Side-chain changes in a nanobody modelled against S-adenosylmethionine decarboxylase

The target was S-adenosylmethionine decarboxylase from Flavobacteriaceae.

Target sequence: MKKNNEKYIALKAEMFHFDTWLSTTNTDQLKHELETLLIDSGFNIVNFIEHNFPIKGYTAVWLLAESHLAIHTFPDQEKTYLQISSCNENKLAVLKQKIKIT

Starting nanobody (VHH), numbered sequentially and not by an antibody scheme: QVQLQESGGGLVQAGGSLRLSCAASGRTFIIFIMGWFRQAPGKEREFVAAVRWLTSDTYNADSVKGRFTISRDNAKNTVSLQMNSLKPEDTAVYYCAANTDYSTDADEIKYWGQGTQVTVSS

The predicted pose of the binder on its target:
Amino acid sequence: MKKNNEKYIALKAEMFHFDTWLSTTNTDQLKHELETLLIDSGFNIVNFIEHNFPIKGYTAVWLLAESHLAIHTFPDQEKTYLQISSCNENKLAVLKQKIKIT
Amino acid sequence: QVQLQESGGGLVQAGGSLRLSCAASGRTFIIFIMGWFRQAPGKEREFVAAVRWLTSDTYNADSVKGRFTISRDNAKNTVSLQMNSLKPEDTAVYYCAANTDYSTDADEIKYWGQGTQVTVSS
Repeated sequence: MKKNNEKYIALKAEMFHFDTWLSTTNTDQLKHELETLLIDSGFNIVNFIEHNFPIKGYTAVWLLAESHLAIHTFPDQEKTYLQISSCNENKLAVLKQKIKIT
Repeated sequence: QVQLQESGGGLVQAGGSLRLSCAASGRTFIIFIMGWFRQAPGKEREFVAAVRWLTSDTYNADSVKGRFTISRDNAKNTVSLQMNSLKPEDTAVYYCAANTDYSTDADEIKYWGQGTQVTVSS
């Protein structure tokens, strides 16, 4: 399927990045809340991969249209690293605002 | 889907301290923000403090800043409100509240506890 009205334009190969620490390691809560934030920020979730590493924690990656978000939990320290890289600066800015400021 | 239970209310003299607790049970993973409201006799229910689950950021009403501290317990489904330097004007029923979005408007809160009485005598 394709959009007939879309033009091919020359895009800058440019990526924008954000990372932060979160205060929860609850995997159900992380998955639910981060998915809600991604959708509310305008990202389209294409795929999702996750893994529990015994002793070390939980890792998950959301594949987004032209973007990705990853988390790594550190249960002993009750914190979770979040990283997102996206070529869509505007959607990333909305997500950053929702995470840092309510 | 979520149940909230408050504890820790009571009678205290002005200048004293109390610690309220609220435990959430049920489908707690849907909670984004949790906190406290209060209602004094003859007044409307007002926001006191809240904490975001994802970031642990806290929010306090101006009337209680510097005196009240909201925090999460290690249990993750419990919030506490430490109330110091209590005044007779703090006398109210204190309600635990939880929401499935980030709104702290009272008419948009999804889950309420039954309330606990705090009475501050002069």

All structures and binding outcomes described here were computed, and none was measured.

The change I30S, in the binder's CDR1, was predicted to weaken binding relative to the starting design. Both isoleucine and serine only grazed His32, on a target helix, so the contacts did not explain the loss. The starting design remained the template, meaning the best design so far, on which each variant was built and against which it was judged.

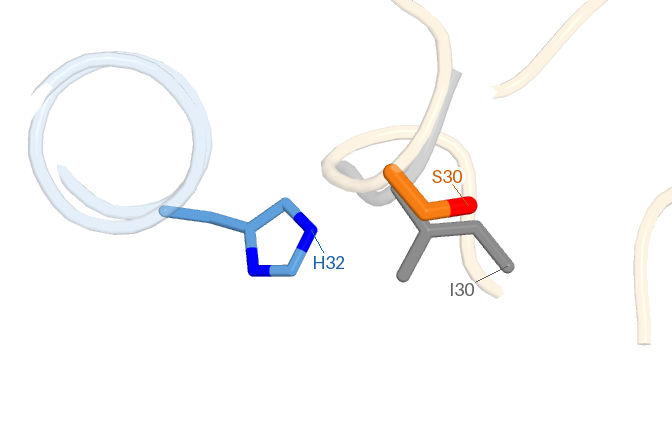
The binder change I30S beside target His32, with the old side chain in gray, the new one in orange and the target in blue. In every panel, a dashed line is a polar contact in that particular model; the text goes by what most predictions agree on, which may be fewer bonds.

F29L+W53A scored far below the template. In CDR1, Phe29 had rested against target Asp28, Gln29 and His32, whereas leucine found no lasting contact. In CDR2, Trp53 had packed against target Gln29, which alanine merely brushed, and binder Tyr102 also lost its hydrogen bond to target Glu33. Removing two aromatic rings probably left this helix poorly covered, though their separate costs were unknown.

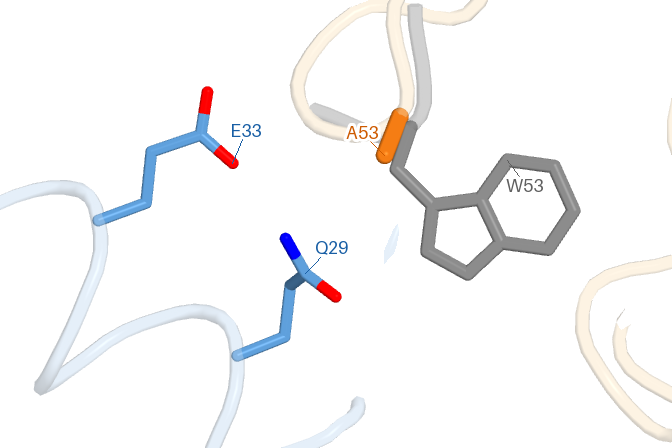
The binder change W53A with target Gln29 and Glu33.

R52G+T55L, both in CDR2, was predicted to bind far worse. Binder Arg52 had hydrogen-bonded to the backbone of target Lys98 and Ile99, and the backbone of binder Thr55 to target Ser23. The variant could not be placed reliably on the target. Glycine has no side chain to replace arginine's hydrogen-bond donors, but the bulkier leucine may also have contributed.

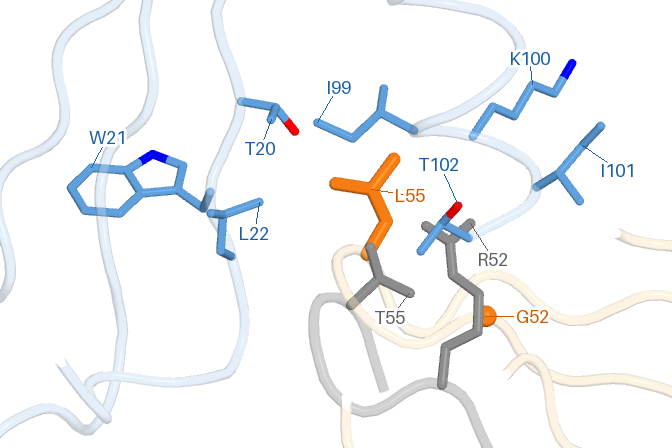
T55L and R52G near target Thr20 to Leu22 and Ile99 to Thr102.

L54I+Y59H, also in CDR2, scored below the template. Like leucine, Ile54 formed a main-chain hydrogen bond with target Ser23 and lay against target Leu22 and Glu33, but it exchanged target Leu34 for Thr24 and Gln29. Binder position 59 moved from target Thr102 to Ile101. Target Glu33 gained a salt bridge with binder Arg52 and lost its contacts with binder Tyr102. Isoleucine branches closer to the backbone and may have fitted less well, although the pair did not separate the two effects.

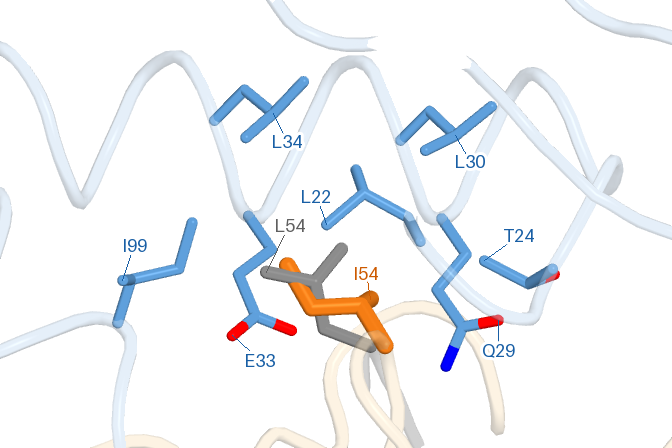
L54I among target Leu22, Thr24, Gln29, Glu33 and Leu34.

R52L alone was predicted to weaken binding. Leucine packed against target Lys100 and Ile101 but could not reproduce arginine's hydrogen bonds to the target backbone at Lys98 and Ile99. In CDR3, Tyr102 shifted its packing from target Glu33 to Lys98 and Ile99, and binder Thr104 met target Ile101. The added nonpolar contact apparently did not repay the loss of the polar anchor.

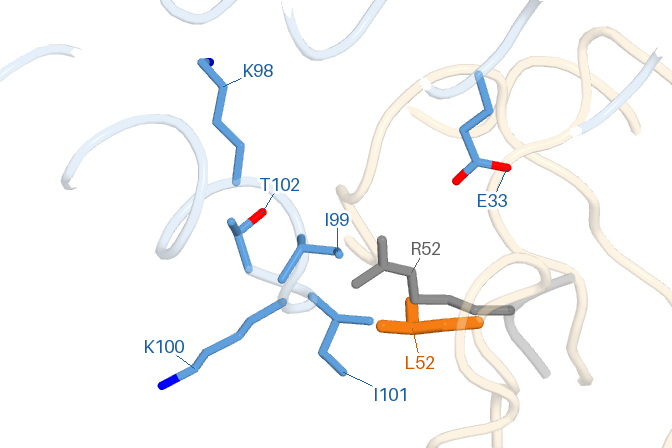
R52L with target Glu33 and Lys98 to Thr102.

I31V+W53T was predicted to strengthen binding and became the template. In CDR1, Ile31 had made a backbone hydrogen bond to target Gln29, whereas valine only skimmed target Gln29 and Glu33. Binder Thr53 now hydrogen-bonded to that glutamine, where tryptophan had simply packed. Elsewhere, binder Arg52 gained a salt bridge with target Glu33, binder Tyr102 left Glu33 to hydrogen-bond with target Asp40, and the backbone of binder Ser56 bonded to target Ser23. A small hydroxyl side chain suits a glutamine partner and may have let the loops resettle, but neither change was tested alone.

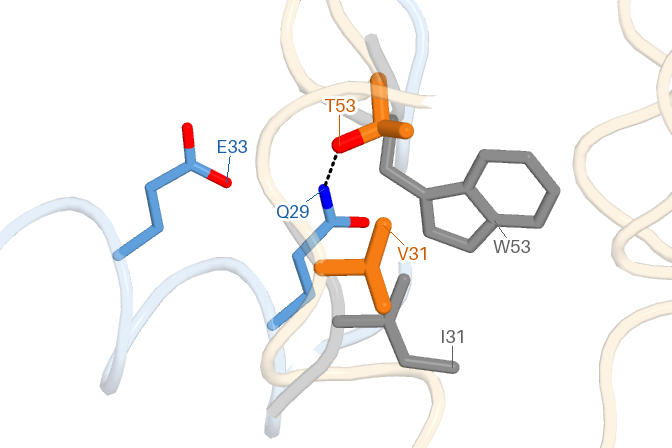
W53T and I31V with target Gln29 and Glu33.

On this template, T55A+Y59T was predicted to bind much worse. Binder Thr55 had made only light contact with target Leu22, Ser23 and Ile99, while binder Tyr59 lay against target Ile101. No dependable arrangement of the complex emerged. Shortening both CDR2 side chains may have removed support near the target's C-terminal end.

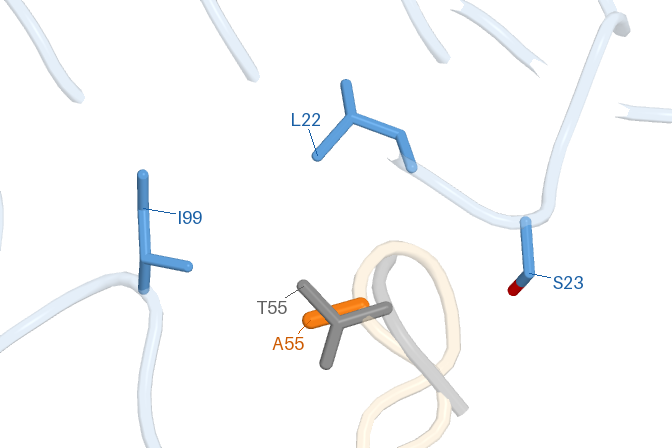
T55A, superimposed on the template's pose, with target Leu22, Ser23 and Ile99.

I30S+R52T scored far below the template. Binder Ile30 had by now packed against target His32, and binder Arg52 linked target Glu33 to the backbone of Lys98 and Ile99. The variant's position on the target was uncertain. Threonine is too short to span those sites and carries no charge, which plausibly added to a cost already seen for I30S alone.

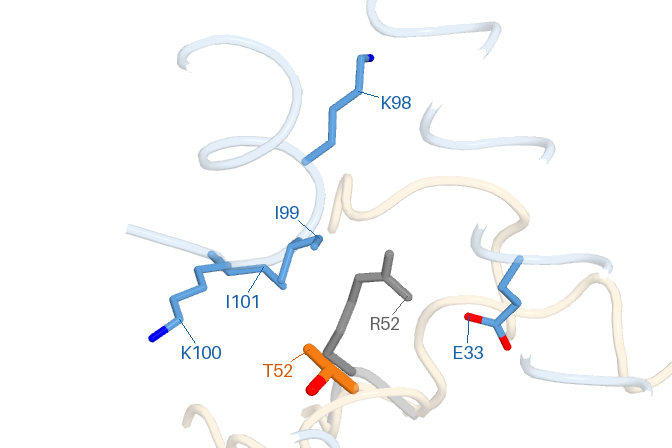
R52T with target Glu33 and Lys98 to Ile101.

F32Y+Y102K was predicted to weaken binding greatly. In CDR1, Phe32 had covered target Glu33 and Thr36, whereas tyrosine instead hydrogen-bonded to the backbone of target Lys98, a partner that binder Arg52 lost. In CDR3, Tyr102 had packed against target Leu37, Asp40 and Lys98 and hydrogen-bonded to Asp40, but lysine scarcely reached target Ile101. Both aromatic contacts with the helix were thus gone, and a positive charge may have been unwelcome near target Lys98.

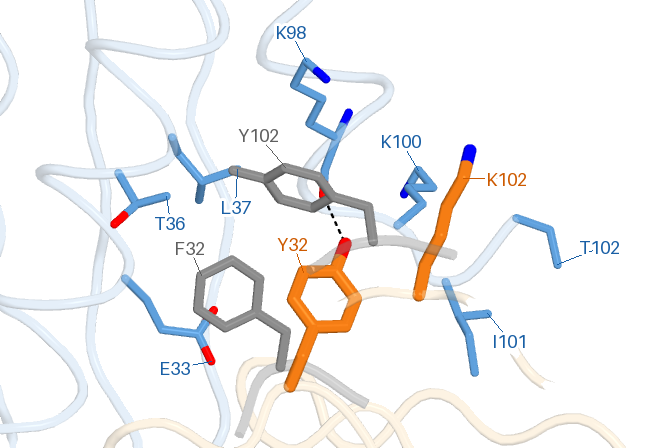
Y102K and F32Y with target Glu33, Thr36, Leu37, Lys98 and Ile101.

With T55V+Y102L, the design scored far below the template. It had no reliable binding geometry from which to read new contacts. Leucine lacks the ring and hydroxyl with which binder Tyr102 had engaged target Leu37 and Asp40, a likely source of the loss. Valine also removed the hydroxyl of binder Thr55, near target Ser23, and may have shared the cost.

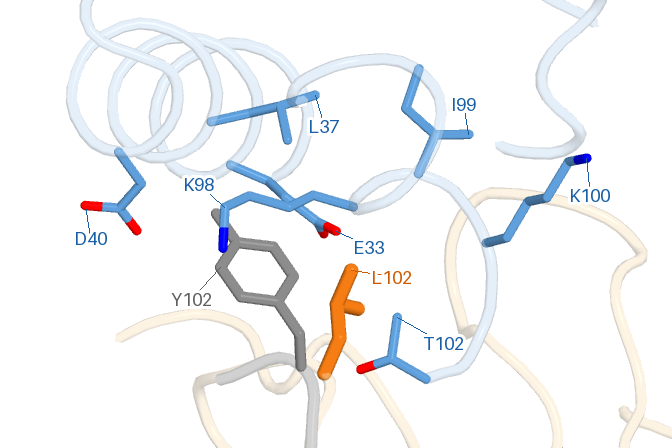
Y102L, overlaid on the template's pose, with target Glu33, Leu37, Asp40 and Lys98.

F29S was predicted to bind worse. Serine kept the CDR1 contact with target Asp28 and Gln29 but lost target His32. Binder Tyr102 also withdrew from target Asp40 and Lys98 and returned to Glu33, while binder Leu54 gained a backbone hydrogen bond to target Ser23. The phenyl ring may therefore have helped to set the binder's position along the helix.

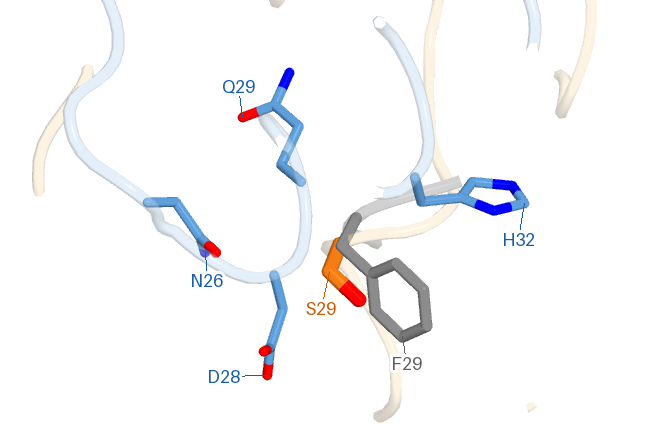
F29S with target Asn26, Asp28, Gln29 and His32.

F29Y+L54Y scored far below the template. Binder Phe29 had lain over target Asp28, Gln29 and His32, and binder Leu54 against target Leu22 and Glu33, but the variant could not be positioned with confidence. Tyrosine may have been too large for the leucine site, although an effect of the added hydroxyl at position 29 could not be excluded.

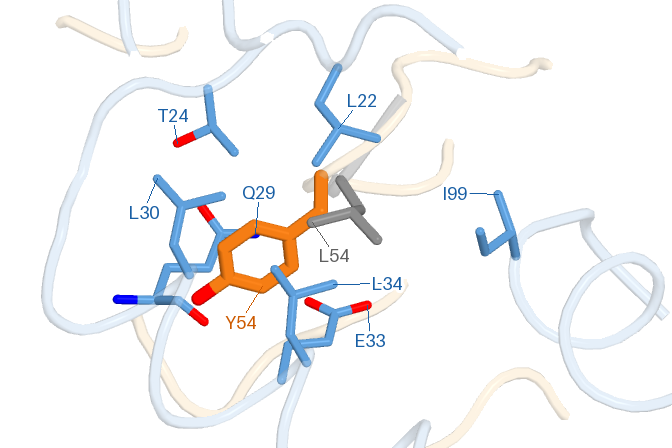
L54Y, placed on the template's pose, among target Leu22, Thr24, Glu33, Leu34 and Ile99.

The CDR3 change S103N was predicted to weaken binding. Neither serine nor asparagine touched the target consistently, yet the neighbouring Tyr102 lost its hydrogen bond to target Asp40. This suggested an indirect effect through the shape of the loop.

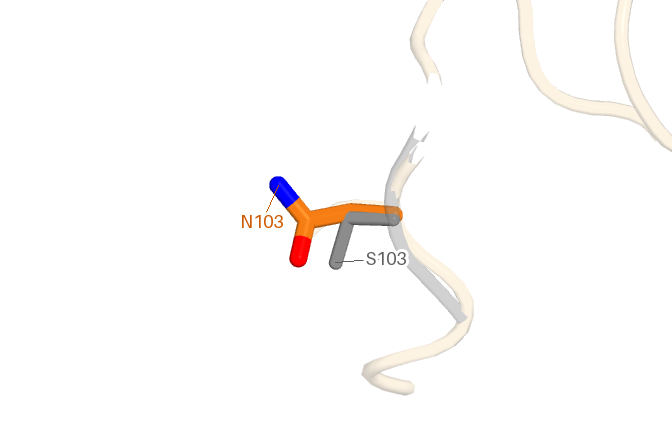
The binder change S103N, with no target residue near enough to be drawn.

For F29I+F32L, predicted binding was much worse. The two CDR1 rings had together covered target Asp28, Gln29, His32, Glu33 and Thr36, and the variant gave no trustworthy placement. Both replacements were hydrophobic, so the size or flat shape of at least one ring seemed to matter.

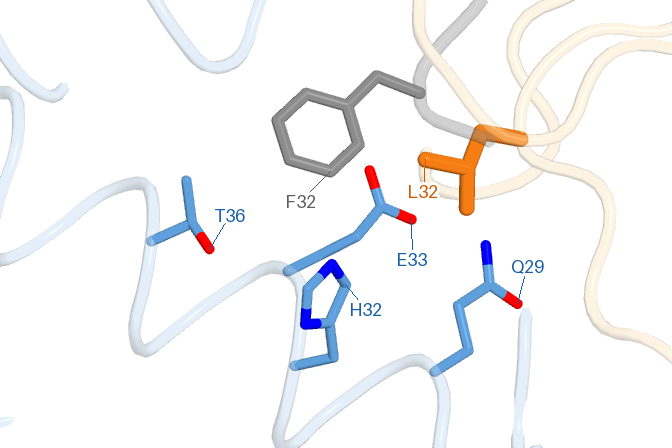
F32L with target Gln29, His32, Glu33 and Thr36.

F32V alone scored below the template. Valine still met target Glu33 but no longer reached Thr36, and binder Tyr102 lost both its packing and its hydrogen bond with target Asp40. The larger ring appeared necessary to span this turn of the helix, and perhaps to keep CDR3 in place.

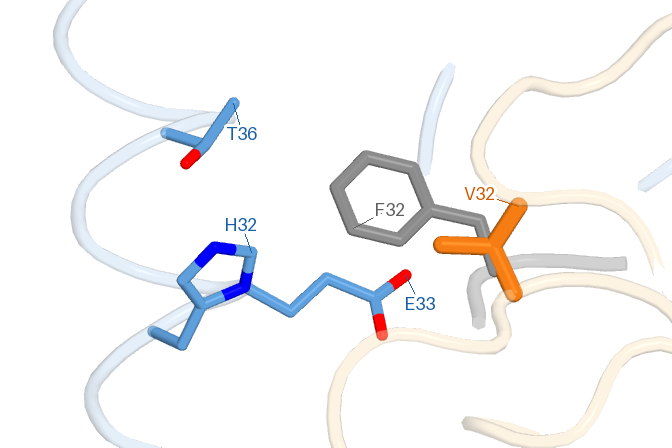
F32V with target His32, Glu33 and Thr36.

Y59H alone was predicted to bind better and was carried into the template. Histidine packed against target Ile101 just as tyrosine had, so the contacts offered no reason for the gain. The result pointed to L54I as the liability in the earlier L54I+Y59H variant, though that pair had been tested on a different template.

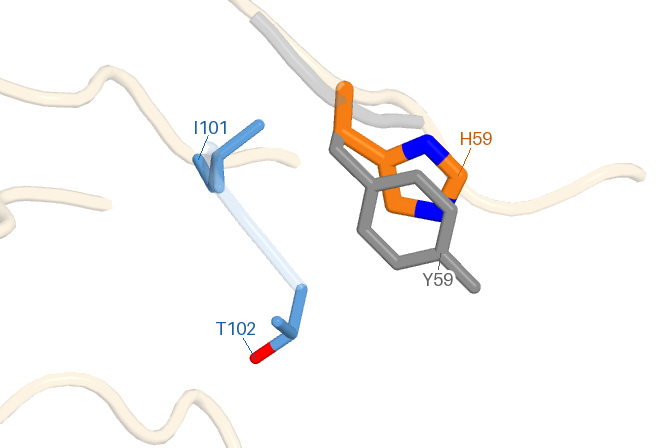
Y59H with target Ile101 and Thr102.

D57L+S103G scored far below the new template. In CDR2, Asp57 had grazed target Ile101, and leucine made similarly faint contact with target Ile99, Lys100 and Ile101. Binder position 103 still had no stable partner, so the contacts did not account for the drop. Loss of a negative charge near target Lys100, or a more flexible CDR3, were possible causes.

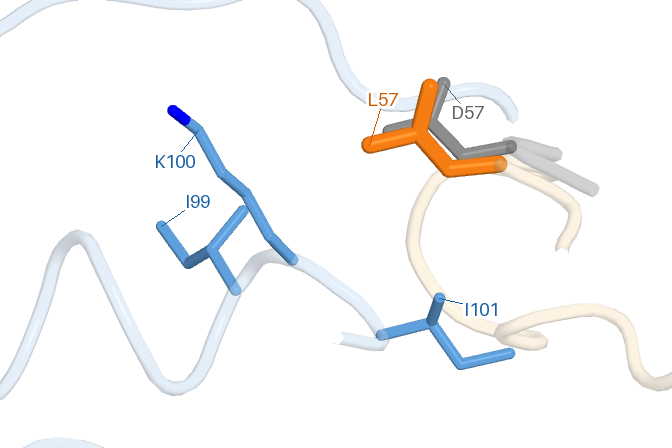
D57L with target Ile99, Lys100 and Ile101.

S56W+H59I, both in CDR2, scored above the template and was retained. Tryptophan gave up serine's hydrogen bonds to target Ser23 and packed against that residue instead, while isoleucine extended the contact at binder position 59 from target Ile101 to include Thr102. Binder Arg52 gained packing against target Ile101, and framework Arg72 formed a hydrogen bond to the backbone of target Ser23. Broader nonpolar contact may have outweighed the lost bonds, but the gain could not be assigned to either change.

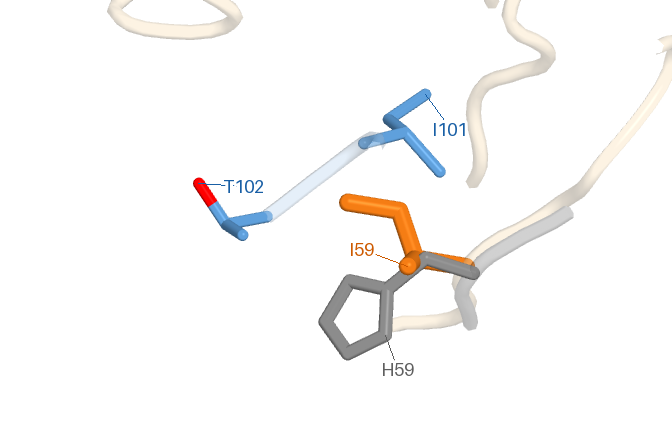
H59I with target Ile101 and Thr102.

The best design overall carried I31V+W53T+S56W+Y59I. It was predicted to bind far better than the starting nanobody, and its interface was modelled with confidence.

Final sequence: QVQLQESGGGLVQAGGSLRLSCAASGRTFIVFIMGWFRQAPGKEREFVAAVRTLTWDTINADSVKGRFTISRDNAKNTVSLQMNSLKPEDTAVYYCAANTDYSTDADEIKYWGQGTQVTVSS

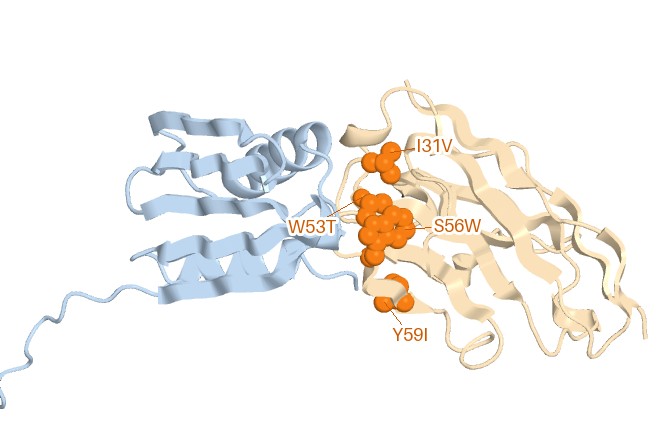
The final complex, with the target in pale blue, the binder in pale orange and the side chains that differ from the start as orange spheres.

Taken together, the predictions favored a binder that laid aromatic side chains along the target helix from Asp28 to Asp40. Binder Phe29 covered target Asp28, Gln29 and His32, with a hydrophobic Ile30 beside it, and binder Phe32 spanned target Glu33 and Thr36. Binder Tyr102 supplied a ring for target Leu37 and Lys98 and a hydroxyl for Asp40. In CDR2, the long, positive Arg52 joined target Glu33 to the backbone of Lys98 and Ile99, while binder Leu54 fitted against target Leu22 and paired its main chain with Ser23. Also favored, though only tested as pairs, were a small hydrogen-bonding residue at binder position 53 with valine at 31, and tryptophan at 56 with isoleucine at 59.

The predictions argued against shrinking the CDR1 rings, replacing binder Arg52 with a shorter neutral residue, or disturbing binder Ser103, even though it made no lasting contact. Variants that altered binder Leu54, Thr55, Asp57 or Tyr102 also scored lower, but always alongside another change, so the case for keeping each of those was less direct.